# Fitting a nanobody to a phosphatase-like domain

A loop phenylalanine, offering both its ring and its backbone to a binder, marks this site on the beta-lactamase hydrolase-like protein phosphatase-like domain-containing protein from Pseudomonadota. All structures and binding outcomes here come from computation, not measurement.

Target sequence: MSDFRPLSAQFSVAPQIGIEDVAEAKAQGFALVINNRPDGEEPAAPQGEHISTACAAEGLAYAAIPIGHAGFSHAQIDALDKLLASATGPILAYCRSGTRSTHLWALTRARAGDDVGGIVDAAAKAGYDLSGLRPMLDALSGEK

Starting nanobody (VHH): EVQLVESGGGLVQAGGSLRLSCVASGIDPDSPIFAWYRQPPGNERDWVATIAGELAYYADSVKGRFTVSRDNAKNTLYLQMNSLEPEDTATYYCWDFASQIWGQGTLVTVSS

Predicted starting complex, target first:
């Protein structure tokens, strides 16, 4: 059973996905899968190449924005921002638990000027507690 | 088990500088987000700064005076505090977002 957790009408997050989840993502109308896991982080899990190949077979676009131990960067936010702007349909992003995918989405939407309360609330409804990130999201949003 | 140990606090005269350290072990790789908070005597903990990789953000009260940084090789978080004022007197805590764990704190006293 696929575990896709919507943050918005256009963006969902998930824990590690498998090949069967790619088919389900296509069936649900997703247009793009974003991999937020560095390759080799969990050798037993499908690596990015396997998911990319499955996406191609289903006619889904695939992108990788790896988020490792070094943390987040403006380059990662820029990359997601560009993908959101050019997307032809809903996006599914995944990492180990969906947490890093949710954090990157939150940082990206806050920098873009979305209401921070709404971002935190949407994440909470998907099962991700961003309350401790709120001061940073507020500060990031205020830069715009 | 996540452990955070702050050090570097002490007594300093107004206008002075201090660098606080927070050594982290057992950190969850899912979210490398860390923050500094401070608790002035008799008050609630206040947010000071958050660092998430290349991203660093500050409370208005410390902007331009404080700098947060991280040495990934040493798993150590730093807070460089310049132009200290008596109102910066507080116990300073580091905090790991992923584990929700606080350090035990290090006391900074700024005398006039």
């Amino acid at each position: 059973m696929s575990d896709f957790r919507p943050l918005s009408a256009q963006f969902s997050v998930a824990p590690q996905i498998g090949i069967e989840d790619v088919a389900e993502a296509k069936a649900q109308g997703f247009a793009l899968v974003i991999n937020n896991r560095p390759d080799g982080e969990e050798p037993a899990a499908p690596q990015g190449e396997h998911i990319s190949t499955a996406c191609a077979a289903e006619g889904l676009a695939y992108a990788a924005i790896p988020i490792g131990h070094a943390g987040f960067s403006h380059a990662q936010i820029d990359a997601l921002d560009k993908l959101l702007a050019s997307a032809t349909g809903p996006i599914l992003a995944y990492c180990r638990s969906g947490t890093r995918s949710t954090h990157l989405w939150a940082l990206t939407r806050a920098r873009a000027g979305d209401d921070v309360g709404g971002i935190v609330d949407a994440a909470a409804k998907a099962g991700y507690d961003l309350s401790g990130l709120r001061p940073m999201l507020d500060a990031l949003s205020g830069e715009k | 088990e996540v452990q955070l140990v702050e050090s570097g606090g002490g007594l300093v005269q107004a206008g002075g500088s201090l660098r606080l350290s927070c050594v982290a072990s057992g950190i969850d790789p899912d979210s490398p987000i860390f923050a500094w908070y401070r608790q002035p005597p008799g008050n609630e903990r206040d947010w000071v700064a958050t660092i998430a990789g290349e991203l660093a953000y500050y409370a208005d009260s410390v902007k331009g005076r404080f700098t947060v940084s991280r040495d990934n090789a040493k798993n150590t978080l730093y807070l460089q505090m310049n132009s200290l004022e008596p109102e910066d007197t507080a116990t300073y805590y580091c905090w790991d977002f992923a584990s929700q764990i606080w350090g035990q704190g290090t006391l900074v006293t700024v005398s006039s």

Numbering runs sequentially along each chain and follows no antibody scheme. Mutations always belong to the binder.

## Round 1

What does Glu54Asp in CDR2 do?

Result: The prediction is about level, and the starting design stays. Both residues lie against target Ser73 and form a backbone-to-backbone hydrogen bond with target Phe72. That bond uses no side-chain atoms, which may explain why a shorter acid serves equally well.

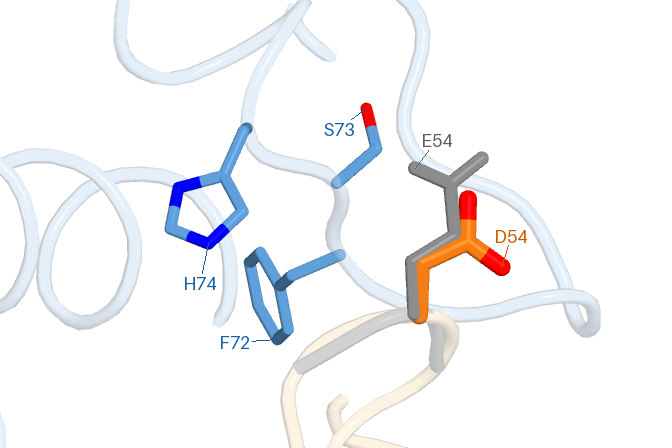
Glu54Asp beside target Phe72, Ser73 and His74, with the old side chain gray, the new one orange and target residues blue. Here and below, any dashes link polar atoms that lie close in one sampled model; the description keeps to bonds found in a majority of the models.

## Round 2

How does Ile33Gly+Leu55Ser, spanning CDR1 and CDR2, fare?

Result: It comes out far behind in the prediction and is dropped. Binder Ile33 originally touches target Phe72, His103 and Leu133, while binder Leu55 meets target Phe72, Ser73, His74, Leu107 and Met136. The mutant cannot be placed reliably on the target. Lost hydrophobic packing is a likely cause, though neither mutation can be blamed individually.

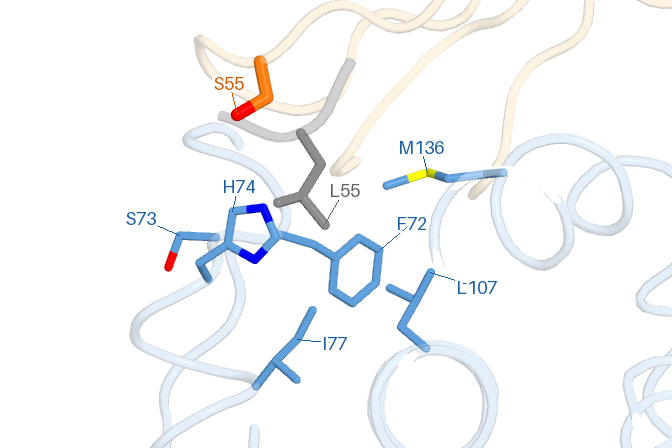
Leu55Ser with target Phe72, His74, Leu107 and Met136.

## Round 3

What follows from Gly53Ser in CDR2?

Result: The calculation strongly disfavors it, so glycine stays. Binder Gly53 only grazes target Ala70, Gly71 and Phe72, and the serine variant yields no trustworthy complex. Perhaps this position needs glycine's small size or its unusual freedom of backbone angles.

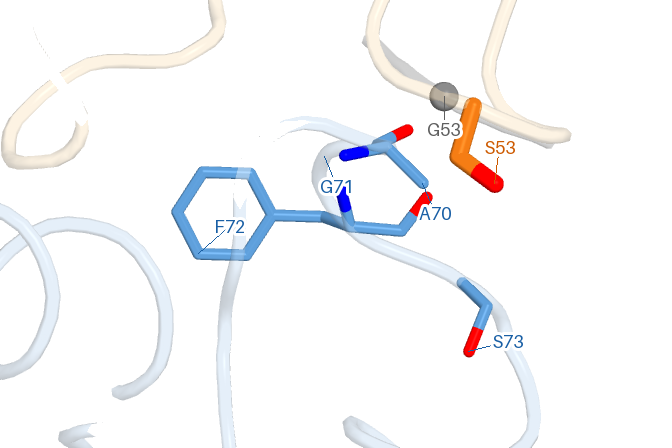
Gly53Ser next to target Ala70, Gly71, Phe72 and Ser73.

## Round 4

How does the CDR2 pair Gly53Met+Leu55Ile compare with the best design so far?

Result: It is expected to be a much weaker binder and is set aside. Methionine adds bulk where glycine skims the target loop, and isoleucine moves a branch nearer the backbone where leucine meets target Phe72 and Met136. The modelled arrangement is too uncertain to show which matters.

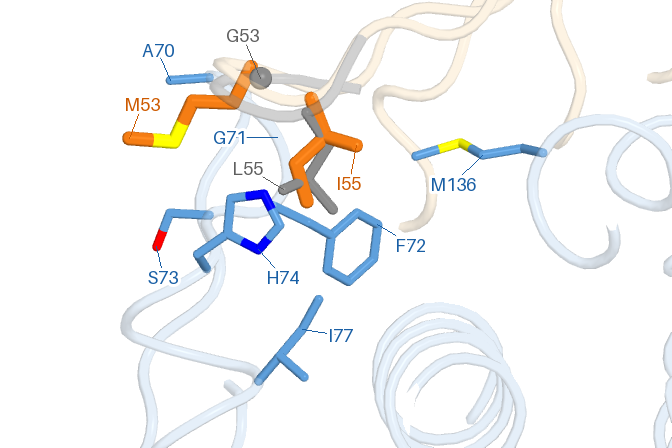
Gly53Met+Leu55Ile with target Ala70 through His74, Ile77 and Met136.

## Round 5

What happens with Leu55Gln alone?

Result: The predicted effect is strongly negative, and leucine is retained. No dependable binding geometry emerges for the mutant. Glutamine is roughly leucine's size but polar, so it probably suits the oily surface of target Phe72, Leu107 and Met136 poorly: burying an amide is costly without hydrogen-bond partners.

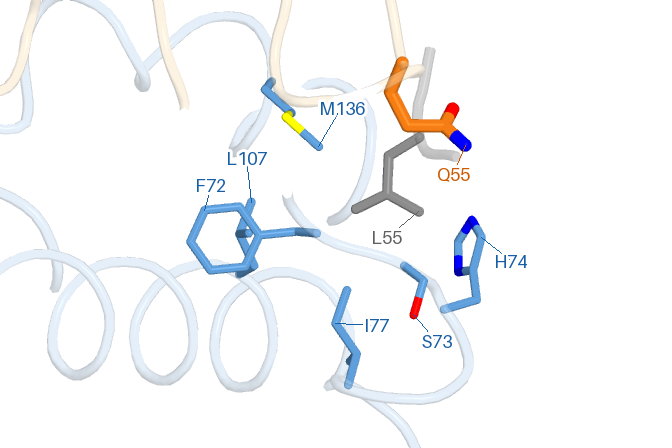
Leu55Gln among target Phe72, His74, Ile77, Leu107 and Met136.

## Round 6

Where does Pro32Tyr in CDR1 leave the design?

Result: It comes out ahead in the prediction and becomes the best design so far. Proline rests on target His69 and Gly71. Tyrosine lies against target Gly71, Phe72 and Arg100 and hydrogen-bonds to target His103. Its greater reach apparently outweighs the loss of hydrogen bonds from binder Ser31 to target His103 and from the backbone of binder Asp30 to target Arg100.

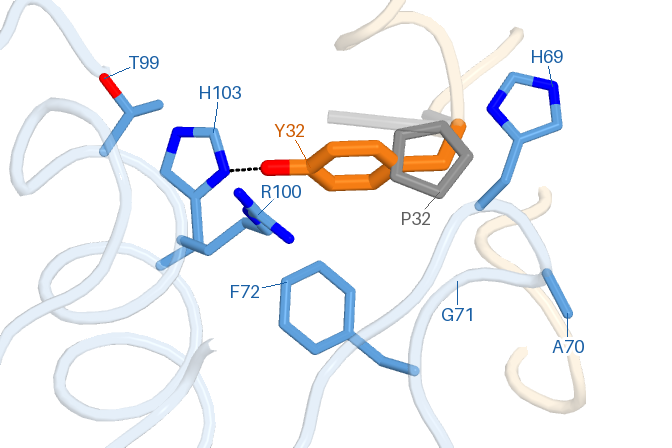
Pro32Tyr with target His69, Gly71, Phe72, Arg100 and His103.

## Round 7

With Tyr32 in place, what does Ala56Ile in CDR2 do?

Result: The calculation rates it about the same, and it is not adopted. Neither residue keeps a consistent contact with the target. Neighboring binder Tyr57 gains a hydrogen bond to target Glu143, without evident benefit.

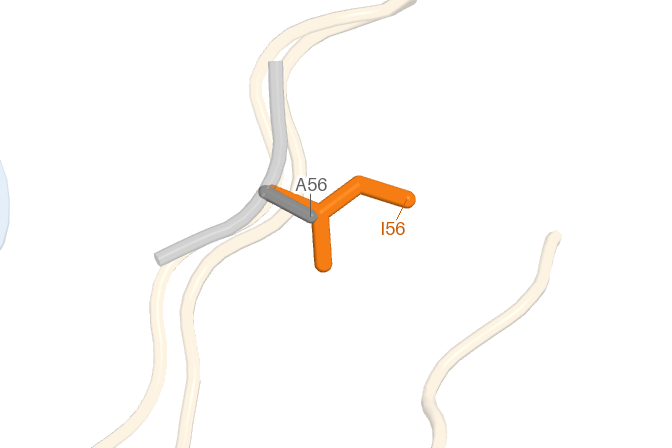
Ala56Ile, with no target residue near enough to draw.

## Round 8

How does the design respond to Gly53Asn?

Result: The variant is far inferior by the score and is discarded. Asparagine presses on target Ala70 and Gly71, which glycine only brushes. Binder Ala52 gains packing against target Phe72, and binder Glu54 a hydrogen bond to the backbone of target His74, but binder Leu55 loses target Leu107. The added side chain may shift CDR2 out of its preferred seat, at a cost the new contacts do not repay.

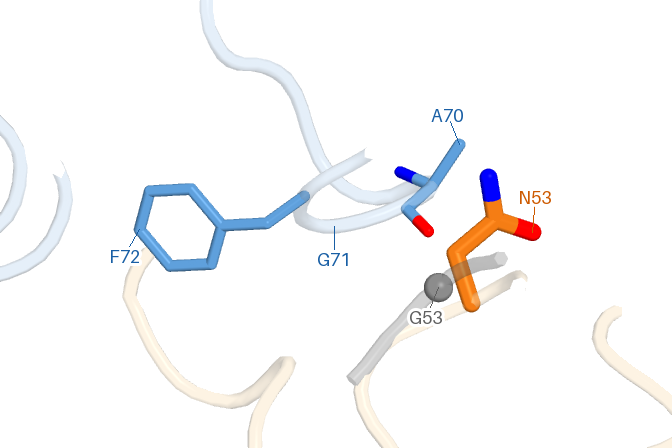
Gly53Asn beside target Ala70, Gly71 and Phe72.

## Round 9

What comes of Ala56Ile+Phe97Gln, in CDR2 and CDR3?

Result: The pair is favored by the calculation, and both mutations carry forward. Binder Phe97 lies against target His103, Leu130, Gly132 and Leu133. Glutamine instead hydrogen-bonds to the backbone of target Asp129 and Leu133. Binder Ile56 still has no lasting contact, and the bond from binder Tyr57 to target Glu143 reappears.

Because Ala56Ile alone is neutral, Phe97Gln probably supplies the gain. An amide can both donate and accept hydrogen bonds, which may suit this stretch of backbone better than a ring does.

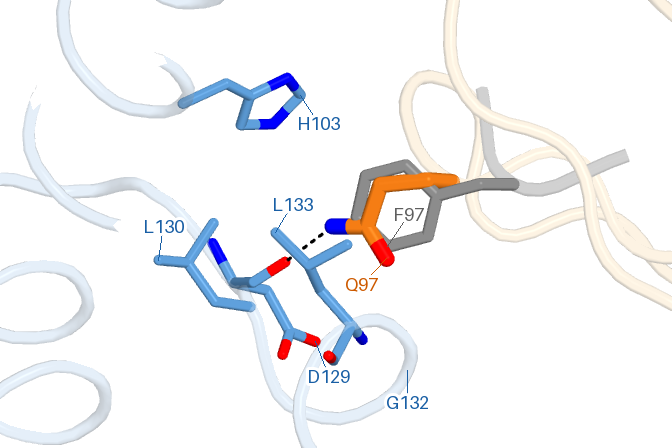
Phe97Gln with target His103, Asp129, Leu130, Gly132 and Leu133.

## Round 10

What is the effect of Gly53Tyr?

Result: It falls far behind the best design so far in the prediction and is not kept. Tyrosine leans on target Ala70 and Gly71, but binder Ala52 loses its backbone hydrogen bond with target Phe72 and its contact with target Met136. Binder Tyr32 also leaves target Phe72. The ring seems to wedge the loops apart.

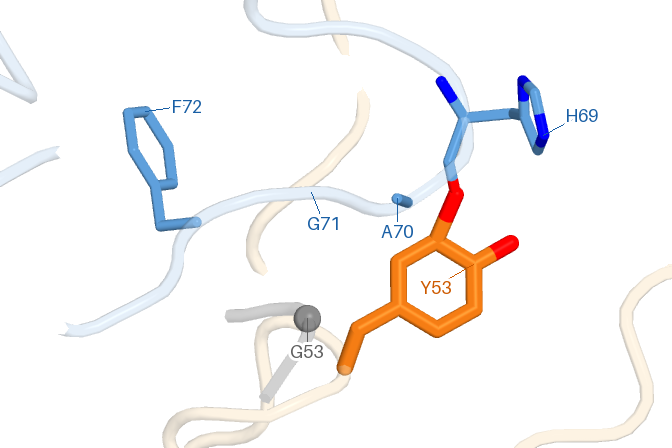
Gly53Tyr near target His69, Ala70, Gly71 and Phe72.

## Round 11

How does Ile33Val in CDR1 turn out?

Result: A weaker binder is expected, so isoleucine stays. Valine, one carbon smaller, still touches target Leu133 but no longer reaches target Phe72 or His103. A new hydrogen bond from binder Gln100 to target Asp129 apparently cannot make up for that packing.

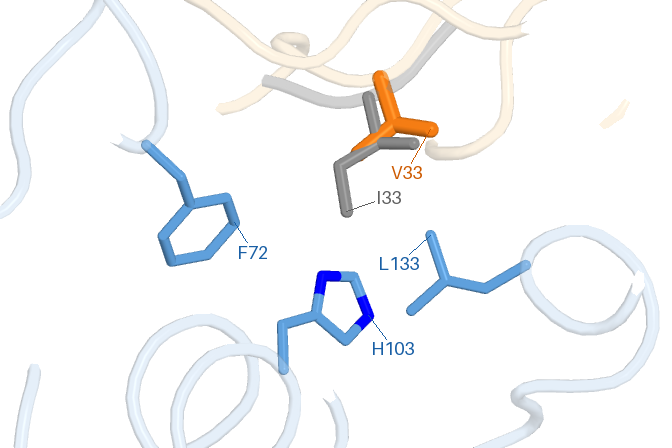
Ile33Val with target Phe72, His103 and Leu133.

## Round 12

What does Asp28Asn+Gly53Ala, in CDR1 and CDR2, bring?

Result: The predicted effect is large and negative, and neither mutation is kept. Binder Asp28, salt-bridged to target Arg96 in the starting design, now hardly reaches it, and the same holds for asparagine. Alanine sits against target Gly71, while binder Ala52 loses its backbone bond with target Phe72. Earlier rounds make position 53 the likelier culprit, but this pair does not isolate it.

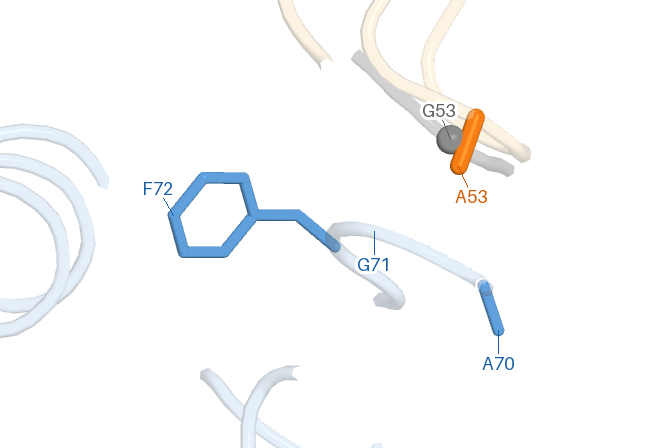
Gly53Ala alongside target Ala70, Gly71 and Phe72.

## Round 13

How does Tyr32Arg in CDR1 compare?

Result: Arginine is superior by the score and joins the best design so far. Tyrosine at this stage contacts target Gly68, Phe72 and Arg100. Arginine keeps those, adds target His69 and Gly71, hydrogen-bonds to the backbone of target Gly68 and forms a salt bridge with target Glu41. Its long stem and charged tip seem to earn more than any repulsion from nearby target Arg100 costs.

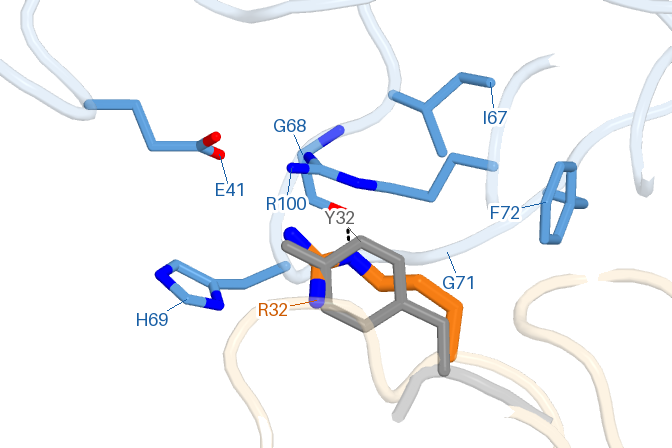
Tyr32Arg among target Glu41, Gly68, His69, Phe72 and Arg100.

## Round 14

What does Gly53Met do on its own?

Result: It is disfavored by the calculation, and glycine remains. Methionine settles against target Ala70, Gly71 and Ser73. However, binder Ala52 loses target Met136, binder Leu55 loses target Leu107, and binder framework residue Asn72 loses its hydrogen bond to the backbone of target His69. Local contact again appears to come at the expense of the surrounding fit.

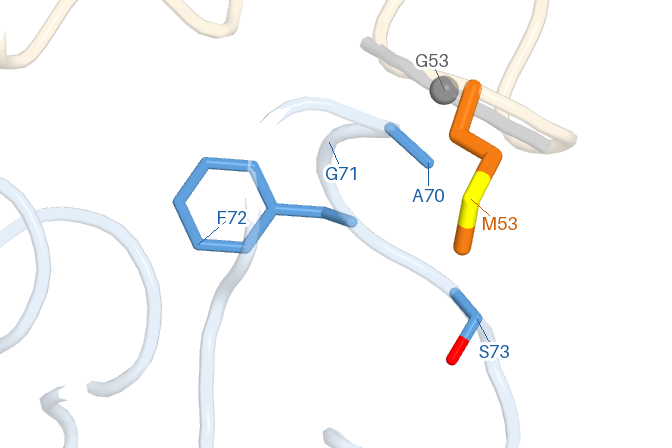
Gly53Met with target Ala70, Gly71, Phe72 and Ser73.

## Round 15

What happens with Pro29Glu in CDR1?

Result: The prediction is essentially unchanged, and proline stays. Both residues rest against target Arg96. Glutamate brings a negative charge near target Glu41, while binder Glu54 gains a hydrogen bond to the backbone of target His74. These effects may cancel, or both may be small.

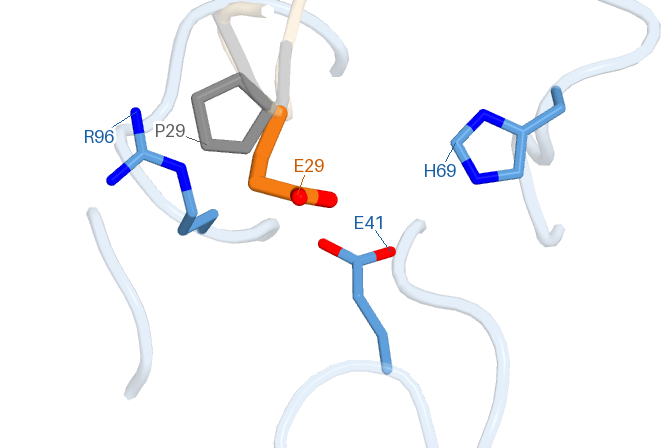
Pro29Glu near target Glu41, His69 and Arg96.

## The final design

The best design overall carries Pro32Arg+Ala56Ile+Phe97Gln. It comes out far ahead of the start in the prediction, with a confidently modelled interface.

Final sequence: EVQLVESGGGLVQAGGSLRLSCVASGIDPDSRIFAWYRQPPGNERDWVATIAGELIYYADSVKGRFTVSRDNAKNTLYLQMNSLEPEDTATYYCWDQASQIWGQGTLVTVSS

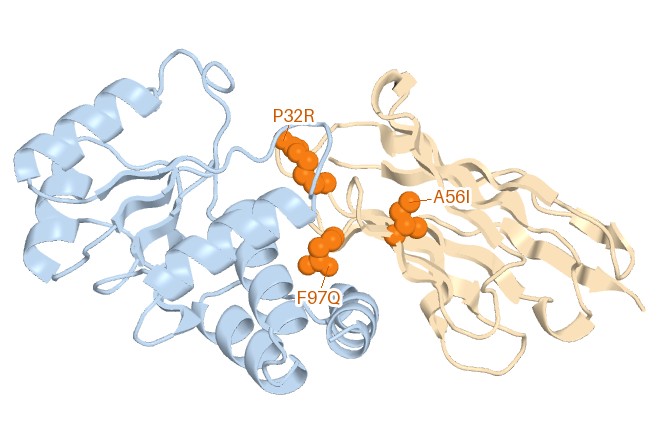
The whole final complex, with the target pale blue, the binder pale orange and side chains that differ from the start as orange spheres.

## What this target wants

The predictions favor a hydrophobic center around target Phe72. Binder Ile33 spans from it to target His103 and Leu133, and binder Leu55 to target Leu107 and Met136, while binder residues 52 and 54 bond to its backbone. Binder Trp47, Thr50 and Tyr57 cover the target helix from Pro135 to Glu143, and binder Asp30 pairs with target Arg96 and Arg100, though these binder positions are untested.

Around that center, the calculation prefers polar groups with specific partners: a long, positive arginine at binder position 32 for target Glu41, and probably a glutamine amide at binder position 97 for the target backbone. Binder positions 29, 54 and 56 tolerate the substitutions tried.

The predictions argue against shortening binder Ile33, making binder Leu55 polar or replacing binder Gly53. Every variant with a side chain at position 53 falls behind, even when that side chain makes new contacts.